An arginine on a helix of the late competence development protein ComFB, from the Terrabacteria group, sits at the centre of the site this antibody Fv addresses. Aromatic side chains from both VH and VL surround it, and acidic residues of VL pair with its charge.

Target sequence: MVKNYMEEVVNQEIMKILKNYPQQCQCVRCINDMKAITLNDLPPKYIATDQGEVYTKVSELSIQFATDVTRALIDAINRVGEYPRHRK

Starting design: VH: QVQLVQSGAEVKKPGASVKVSCKASGYTFGRYFINWVRQAPGQGLEWMGWIVPSIDLADYAQKVQGRVTMTADTSTSTAYMDLRSLRSDDTAVYYCARRPVVGRYPALSVWGQGTTVTVSS VL: DIVMTQTPLSLSVTPGQPASISCKSSQSLVRRNGNTKLYWYLQKPGQPPQLLIYEVSNRYSGVPDRFSGSGSGTDFTLKISRVEAEDVGIYYCMQDFTYQDTFGQGTKVEIK

A model of the two together, with the target as the first chain:
Amino acid sequence: MVKNYMEEVVNQEIMKILKNYPQQCQCVRCINDMKAITLNDLPPKYIATDQGEVYTKVSELSIQFATDVTRALIDAINRVGEYPRHRK
Amino acid sequence: QVQLVQSGAEVKKPGASVKVSCKASGYTFGRYFINWVRQAPGQGLEWMGWIVPSIDLADYAQKVQGRVTMTADTSTSTAYMDLRSLRSDDTAVYYCARRPVVGRYPALSVWGQGTTVTVSS
Amino acid sequence: DIVMTQTPLSLSVTPGQPASISCKSSQSLVRRNGNTKLYWYLQKPGQPPQLLIYEVSNRYSGVPDRFSGSGSGTDFTLKISRVEAEDVGIYYCMQDFTYQDTFGQGTKVEIK
């Protein structure tokens, strides 16, 4: 099965980062908008997963990789904060 | 009005360090990236790195990796760039710039006035 | 690293005449959603850089409509339809695709 590993990374990181933005709307719609914007701004990392195997995961845990994900998330948080799809 | 006001000019000897400040006003400090960009005399623009003040996370250009630290103090709305082990080729004007959302996209649209750092023996 | 190459590096223009500046990236700047991470800046003498164009072709607030950006993929162009005295300075393209921004070398525009 082929998956974009970035979806897993973004799902894990977004809630950690949002703790630093308590005034940001964190409803399901806004969170999903932030995730979608983030994923569209990041290069995908497709991996082949078999039962019990994961490829390329080590290089994707580098300090630079984590920093790039955080940059994309913060850009998305600020875009949704300026242009929410609903009023809270 | 949104403003970034930088510290004054510095003259340093090789091997010293310099800490440039960038005081922000007119917006919620910490929410936006602060980028640092320098320009050697007669040369082009060179990106040095960014910091997110709210989470104290920074990323640096490889050319200055290991010699630079970018920090922020949210209580004073001030970002700092500390460059160590100065060399003559670090002589430049150092700019801070803010990355707000412009027309639905992040962009470096607000710049400080620049800080001249001169490194000479 | 993405290398950004500008041509020409210097341009001397008669007032009221057009100017064109090319910027070429070493790889595509296009995201999967079609967004293209290419920006143009002007640095007037003695001033910090100022944003002109974001995402290839969008003029920043207050930028005159004589400035236009175009291009795709790796090849981008900034055009000034009628150069004025206030347009003197150094023009830079910049990429934001890699999250470690890089600028072109700059194009100095002067009035003859």
């Amino acid at each position: 099965m082929v998956k974009n590993y970035m979806e897993e990374v973004v799902n894990q990181e977004i809630m950690k980062i949002l703790k630093n933005y308590p005034q940001q709307c964190q409803c399901v719609r806004c969170i999903n908008d932030m995730k979608a914007i983030t994923l569209n701004d990041l290069p995908p990392k497709y991996i082949a997963t078999d039962q019990g195997e994961v490829y390329t995961k080590v290089s994707e845990l580098s300090i630079q990789f984590a920093t790039d994900v955080t940059r994309a998330l913060i850009d998305a948080i600020n875009r949704v904060g300026e242009y929410p799809r609903h009023r809270k | 009005q949104v403003q970034l006001v930088q510290s004054g000019a510095e003259v340093k000897k090789p091997g010293a360090s310099v800490k440039v400040s960038c005081k922000a006003s007119g917006y919620t400090f910490g929410r936006y990236f602060i980028n640092w960009v320098r320009q050697a005399p007669g040369q082009g623009l060179e990106w040095m790195g960014w910091i997110v003040p709210s989470i104290d996370l920074a990323d640096y250009a490889q050319k200055v990796q290991g010699r630079v630290t970018m920090t922020a103090d949210t209580s004073t709305s001030t970002a700092y760039m500390d460059l160590r082990s100065l060399r003559s080729d670090d002589t430049a004007v150092y700019y801070c710039a803010r990355r707000p959302v412009v027309g639905r996209y992040p962009a470096l649209s607000v710049w400080g006035q620049g800080t001249t750092v001169t490194v000479s023996s | 690293d993405i290398v950004m190459t500008q041509t020409p590096l210097s341009l001397s223009v008669t007032p009221g005449q057009p100017a064109s500046i090319s910027c070429k990236s070493s790889q595509s700047l296009v995201r999967r959603n079609g967004n293209t991470k290419l920006y143009w800046y002007l640095q007037k003498p003695g001033q910090p850089p100022q944003l002109l164009i974001y995402e290839v072709s969008n003029r920043y607030s207050g930028v005159p409509d004589r400035f236009s950006g175009s291009g795709s993929g790796t090849d981008f162009t900034l055009k000034i339809s009628r150069v004025e005295a206030e347009d003197v300075g150094i023009y830079y393209c910049m990429q934001d695709f890699t999250y470690q921004d890089t600028f072109g070398q700059g194009t100095k525009v002067e009035i003859k």

All structures and binding effects described here are predicted by computation, and none has been measured. Residues are numbered sequentially along each chain, not by an antibody scheme. Binder residues carry VH or VL, and each trial alters the working design, the best one so far.

## Trial 1: VL Y99F

VL Y99F, in CDR-L3, is expected to enhance affinity. The tyrosine lies against target D68 and R71 and hydrogen bonds to the D41 backbone. Phenylalanine gives up that bond but keeps the other contacts and adds target L42, while VL R31 gains a salt bridge to D41. A plain hydrophobic ring may suit this spot beside a leucine better. The swap is carried forward.

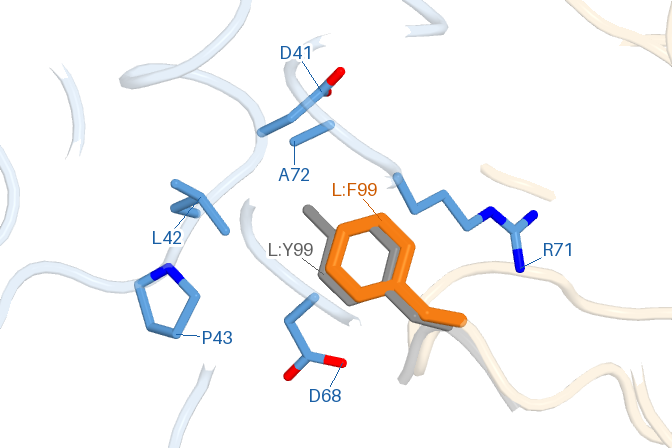
VL Y99F near target D41, L42, D68 and R71, with the old side chain gray, the new one orange and target residues blue. Here and below, any dashes link polar atoms that lie close in one sampled model; the text goes by what most predictions agree on, which may be fewer bonds.

## Trial 2: VH R31K

In CDR-H1, VH R31K is predicted to be severely damaging. The arginine rests on target Y21 and hydrogen bonds to Q24 and N78, whereas the lysine variant cannot be placed reliably on the target. Since the charge is unchanged, the site probably depends on the flat, branched guanidinium group.

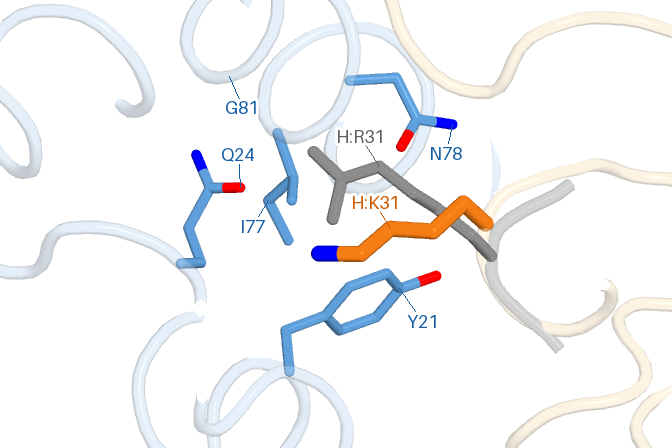
VH R31K laid onto the earlier design's pose, with target Y21, Q24 and N78.

## Trial 3: VH L57K/R99Y

The pair VH L57K/R99Y is expected to reduce affinity. In CDR-H2, lysine meets target T70 as leucine does. In CDR-H3, tyrosine loses the arginine's salt bridge to target D75 and finds no lasting partner, and VH V101 loses target E82 and Y83. This trial cannot divide the cost between the swaps.

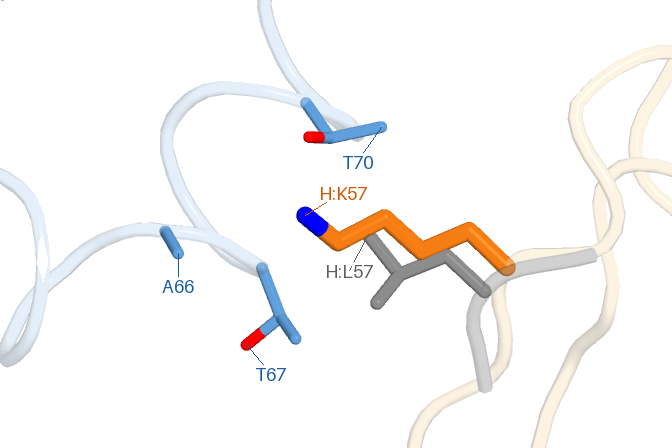
VH L57K beside target A66, T67 and T70.

## Trial 4: VH F33W

VH F33W, in CDR-H1, is expected to reduce affinity sharply. The phenylalanine sits against target R71 and I74, and with tryptophan no dependable arrangement of the complex emerges. The larger ring may not fit at the centre of the interface.

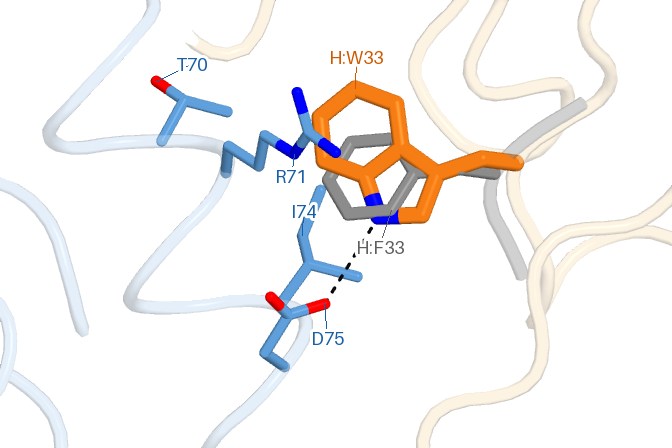
VH F33W with target T70, R71, I74 and D75.

## Trial 5: VH L57K

On its own, VH L57K is predicted to be damaging. Contact with target T70 persists and some neighbours gain contacts, but VH W50 loses target R71 and VH V101 loses R79. A long, charged side chain here may shift how the Fv sits on the helix.

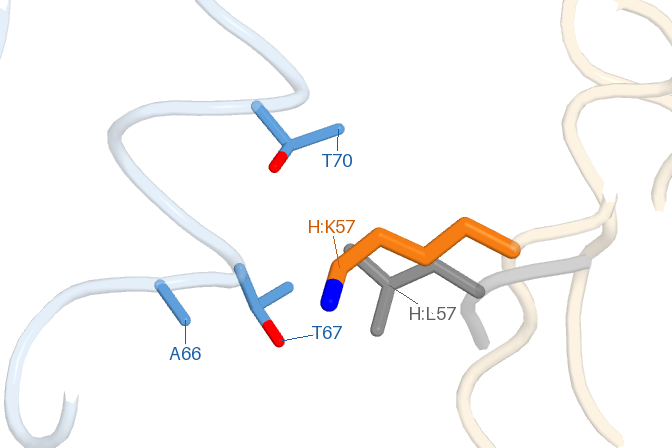
VH L57K as a single swap, near target A66, T67 and T70.

## Trial 6: VH L57Y

VH L57Y is predicted to be highly damaging. Where leucine meets only target T70, tyrosine also reaches A66 and T67 and hydrogen bonds to the latter. Farther off, VH P106 loses target R79 and VL F99 loses L42. The bulky ring seems to make its local contacts at the expense of the overall fit.

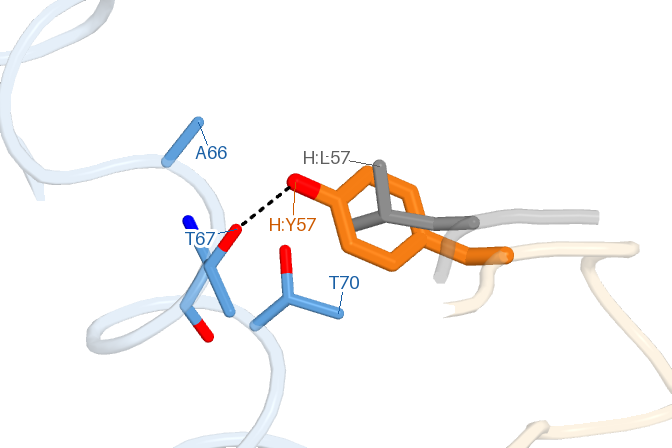
VH L57Y alongside target A66, T67 and T70.

## Trial 7: VH R99L/L108I

Together, the CDR-H3 swaps VH R99L/L108I are expected to reduce affinity. The salt bridge to target D75 disappears, and VH V101 loses target N78, R79 and E82, although the VH V102 backbone gains a bond to R79. VH position 108 has no stable target contact before or after. The missing arginine is the likelier cause, though it is not tested alone.

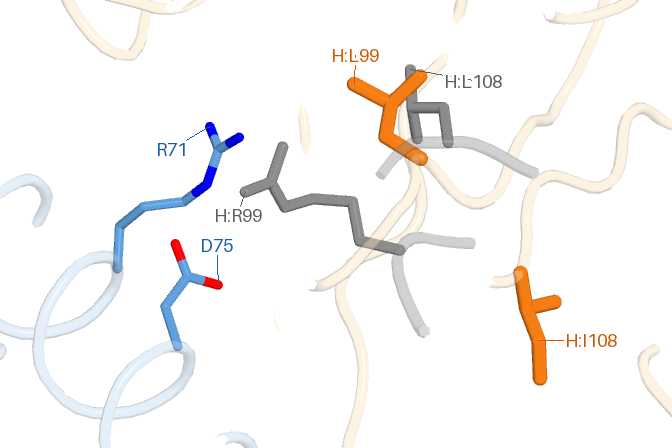
VH R99L/L108I with target R71 and D75.

## Trial 8: VH F33D/L57H

The combination VH F33D/L57H is expected to reduce affinity greatly. The original residues cover target T70, R71 and I74, and the variant yields no trustworthy model of the complex. Aspartate might look like a partner for R71, but it removes the hydrophobic ring beside I74. Either swap, or both, could be responsible.

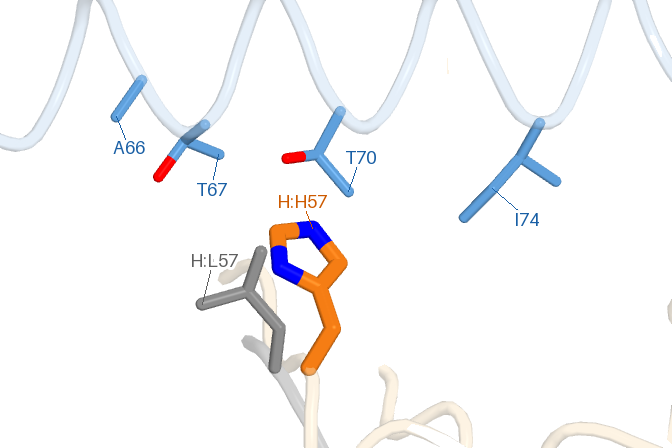
VH L57H near target A66, T67, T70 and I74.

## Trial 9: VH P100G/R104G

VH P100G/R104G, in CDR-H3, is predicted to be advantageous. VH position 100 has no lasting target contact either way. VH G104 keeps the backbone hydrogen bond to target R79 but loses Y83, and VH P106 loses R79. These contacts do not explain the gain. Glycines may let the loop relax, or removing a positive charge near R79 may help. Both swaps enter the working design.

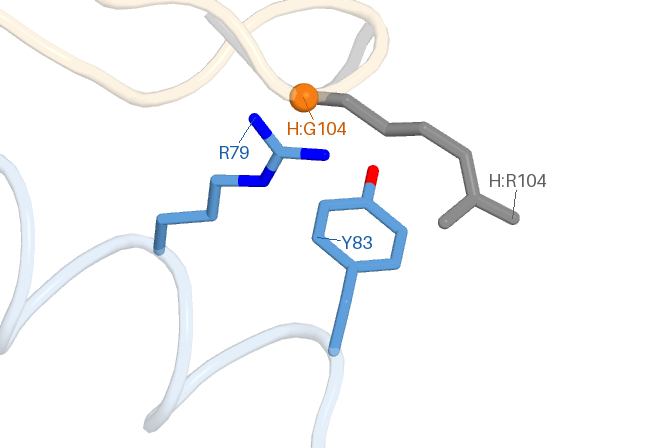
VH R104G beside target R79 and Y83.

## Trial 10: VH I55Y

In CDR-H2, VH I55Y is predicted to be tolerated, with no clear gain. Isoleucine contacts target N20, while tyrosine lies against I17 and T70 instead, apparently an even trade. The working design keeps isoleucine.

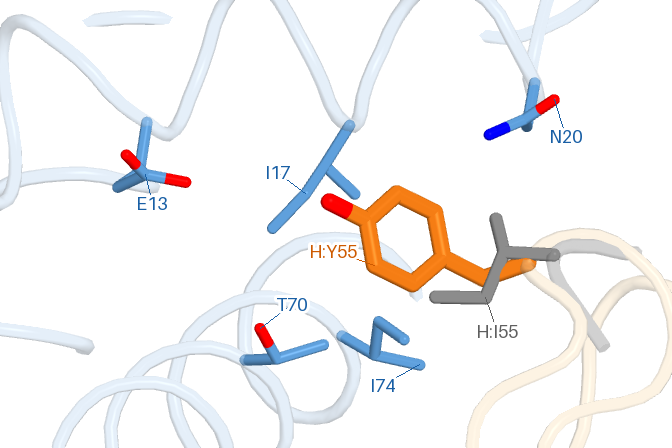
VH I55Y among target I17, N20, T70 and I74.

## Trial 11: VH L57A

VH L57A is expected to enhance affinity. Alanine only grazes target T70, on which leucine rests, and neighbouring VH I55 now reaches target I74. Taken with the lysine and tyrosine results, this suggests that a small side chain lets CDR-H2 settle better against the helix. The swap is kept.

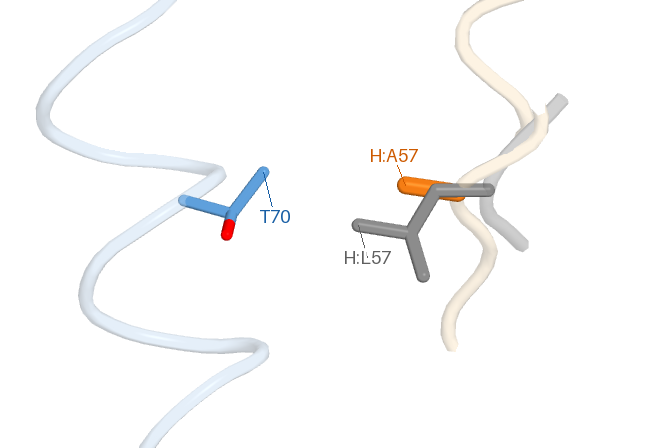
VH L57A next to target T70.

## Trial 12: VH Y32F/R99G

The double swap VH Y32F/R99G is predicted to be damaging. In CDR-H1, phenylalanine stays against target N78 but cannot hydrogen bond to E82, while the glycine forfeits the salt bridge to target D75. Target R71 also changes its acidic partner from VL D101 to VL D96. The swaps are not separated, but a poorer prediction again accompanies removal of VH R99.

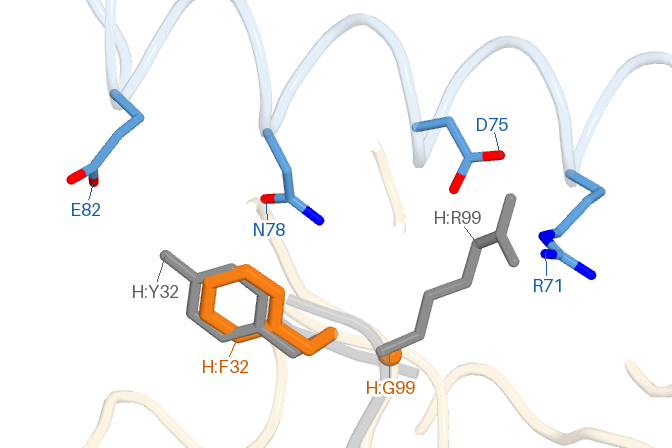
VH Y32F/R99G with target R71, D75, N78 and E82.

## Trial 13: VL N35R

VL N35R, in CDR-L1, is expected to leave affinity about the same. The asparagine has no regular contact with the target. Arginine forms a salt bridge to target D41, as VL K37 now does, but also comes near the positive target R79. Attraction and repulsion may cancel, and the swap is not adopted.

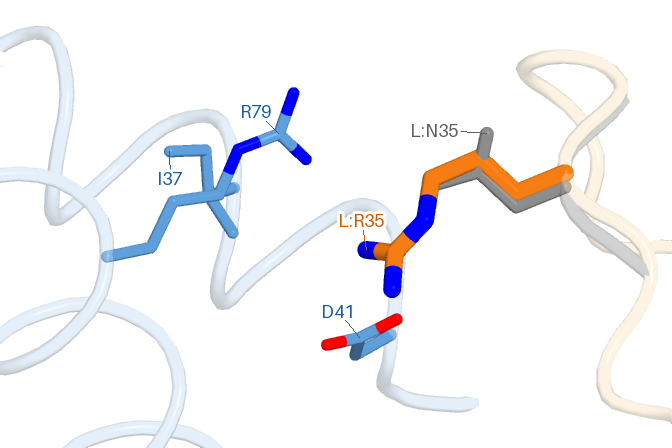
VL N35R near target I37, D41 and R79.

## Trial 14: VH Y105R

The CDR-H3 swap VH Y105R is predicted to be neutral. Neither side chain engages the target consistently, which probably explains the indifference, although VL R31 loses its bond to the target D41 backbone. The tyrosine stays.

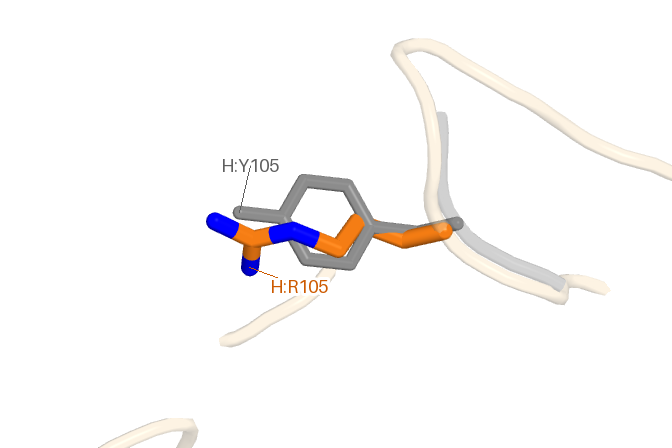
VH Y105R, with no target residue close enough to be drawn.

## Trial 15: VH Y32T

Little change in affinity is expected from VH Y32T. Threonine loses the hydrogen bond to target E82 and only brushes N78. Meanwhile VH F33, VH I55 and VH Y105 gain contacts with target D75, Y21 and R79 respectively, which may compensate. The E82 bond thus looks dispensable, pointing toward VH R99G as the costlier half of trial 12. The working design is unchanged.

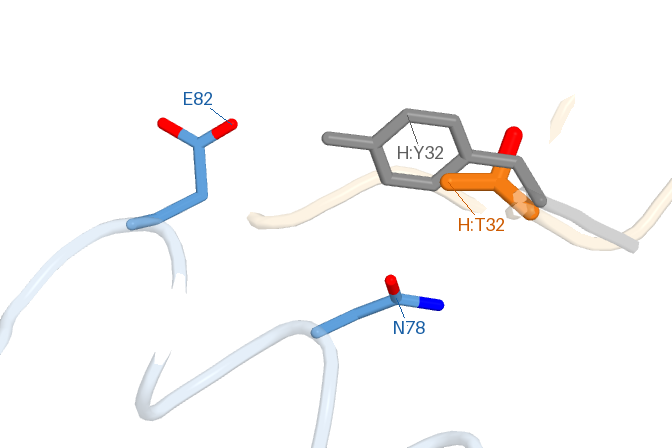
VH Y32T beside target N78 and E82.

## Trial 16: VL R31E

Reversing a CDR-L1 charge with VL R31E is expected to reduce affinity. The arginine holds target D41 through a salt bridge and a hydrogen bond to its backbone. Glutamate still touches D41 but loses both bonds and sets acid beside acid, the likely source of the penalty. The swap is dropped.

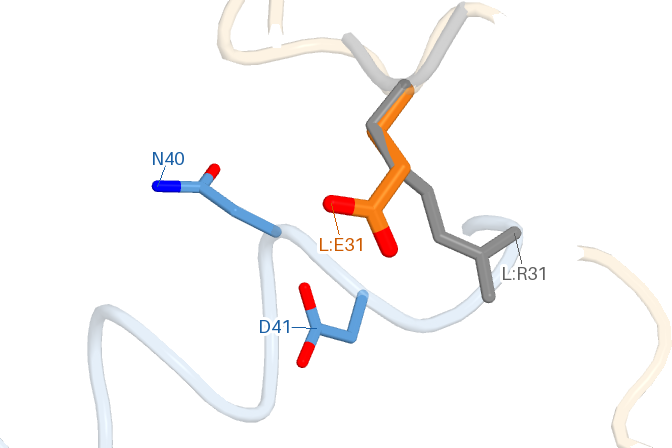
VL R31E with target N40 and D41.

## The resulting design

The best design is the one from trial 11, carrying VH L57A/P100G/R104G and VL Y99F. It is predicted to bind far better than the starting design, and its interface is modelled with confidence.

Final design: VH: QVQLVQSGAEVKKPGASVKVSCKASGYTFGRYFINWVRQAPGQGLEWMGWIVPSIDAADYAQKVQGRVTMTADTSTSTAYMDLRSLRSDDTAVYYCARRGVVGGYPALSVWGQGTTVTVSS VL: DIVMTQTPLSLSVTPGQPASISCKSSQSLVRRNGNTKLYWYLQKPGQPPQLLIYEVSNRYSGVPDRFSGSGSGTDFTLKISRVEAEDVGIYYCMQDFTFQDTFGQGTKVEIK

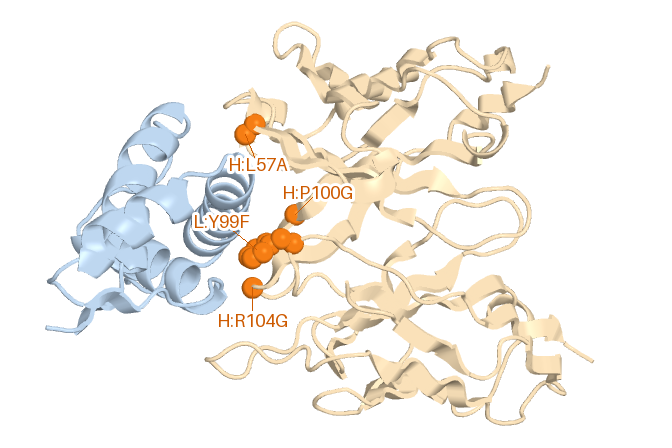
The whole final complex, with the target pale blue, the binder pale orange and side chains that differ from the start as orange spheres.

## What this target wants from a binder

The predictions favor an aromatic enclosure for target R71, built from VH F33, VH W50 and VL F99, with VL D101 supplying the opposite charge. Phenylalanine is preferred to tryptophan at VH 33 and to tyrosine at VL 99. Aliphatic side chains cover the neighbouring surface, with VH V52 and VH I55 on target I74, and VH V101 on target N78, R79, E82 and Y83.

Around this core, the predictions favor arginines with specific partners: VH R31 for target Y21, Q24 and N78, and VL R31 for target D41. VH R99 probably belongs with them through its bridge to target D75, though it is only ever replaced alongside another swap. Small residues are favored at VH 57 and, as a pair, at VH 100 and 104, while VH 32, 55 and 105 and VL 35 accept the single swaps tried without clear benefit.

The predictions argue against lysine at VH 31, a larger ring at VH 33, long or bulky side chains at VH 57 and an acid facing target D41. Added contacts alone are a poor guide here: at VH 57, the single swap that touches the target most is predicted to fare worst, and the one that touches it least is favored.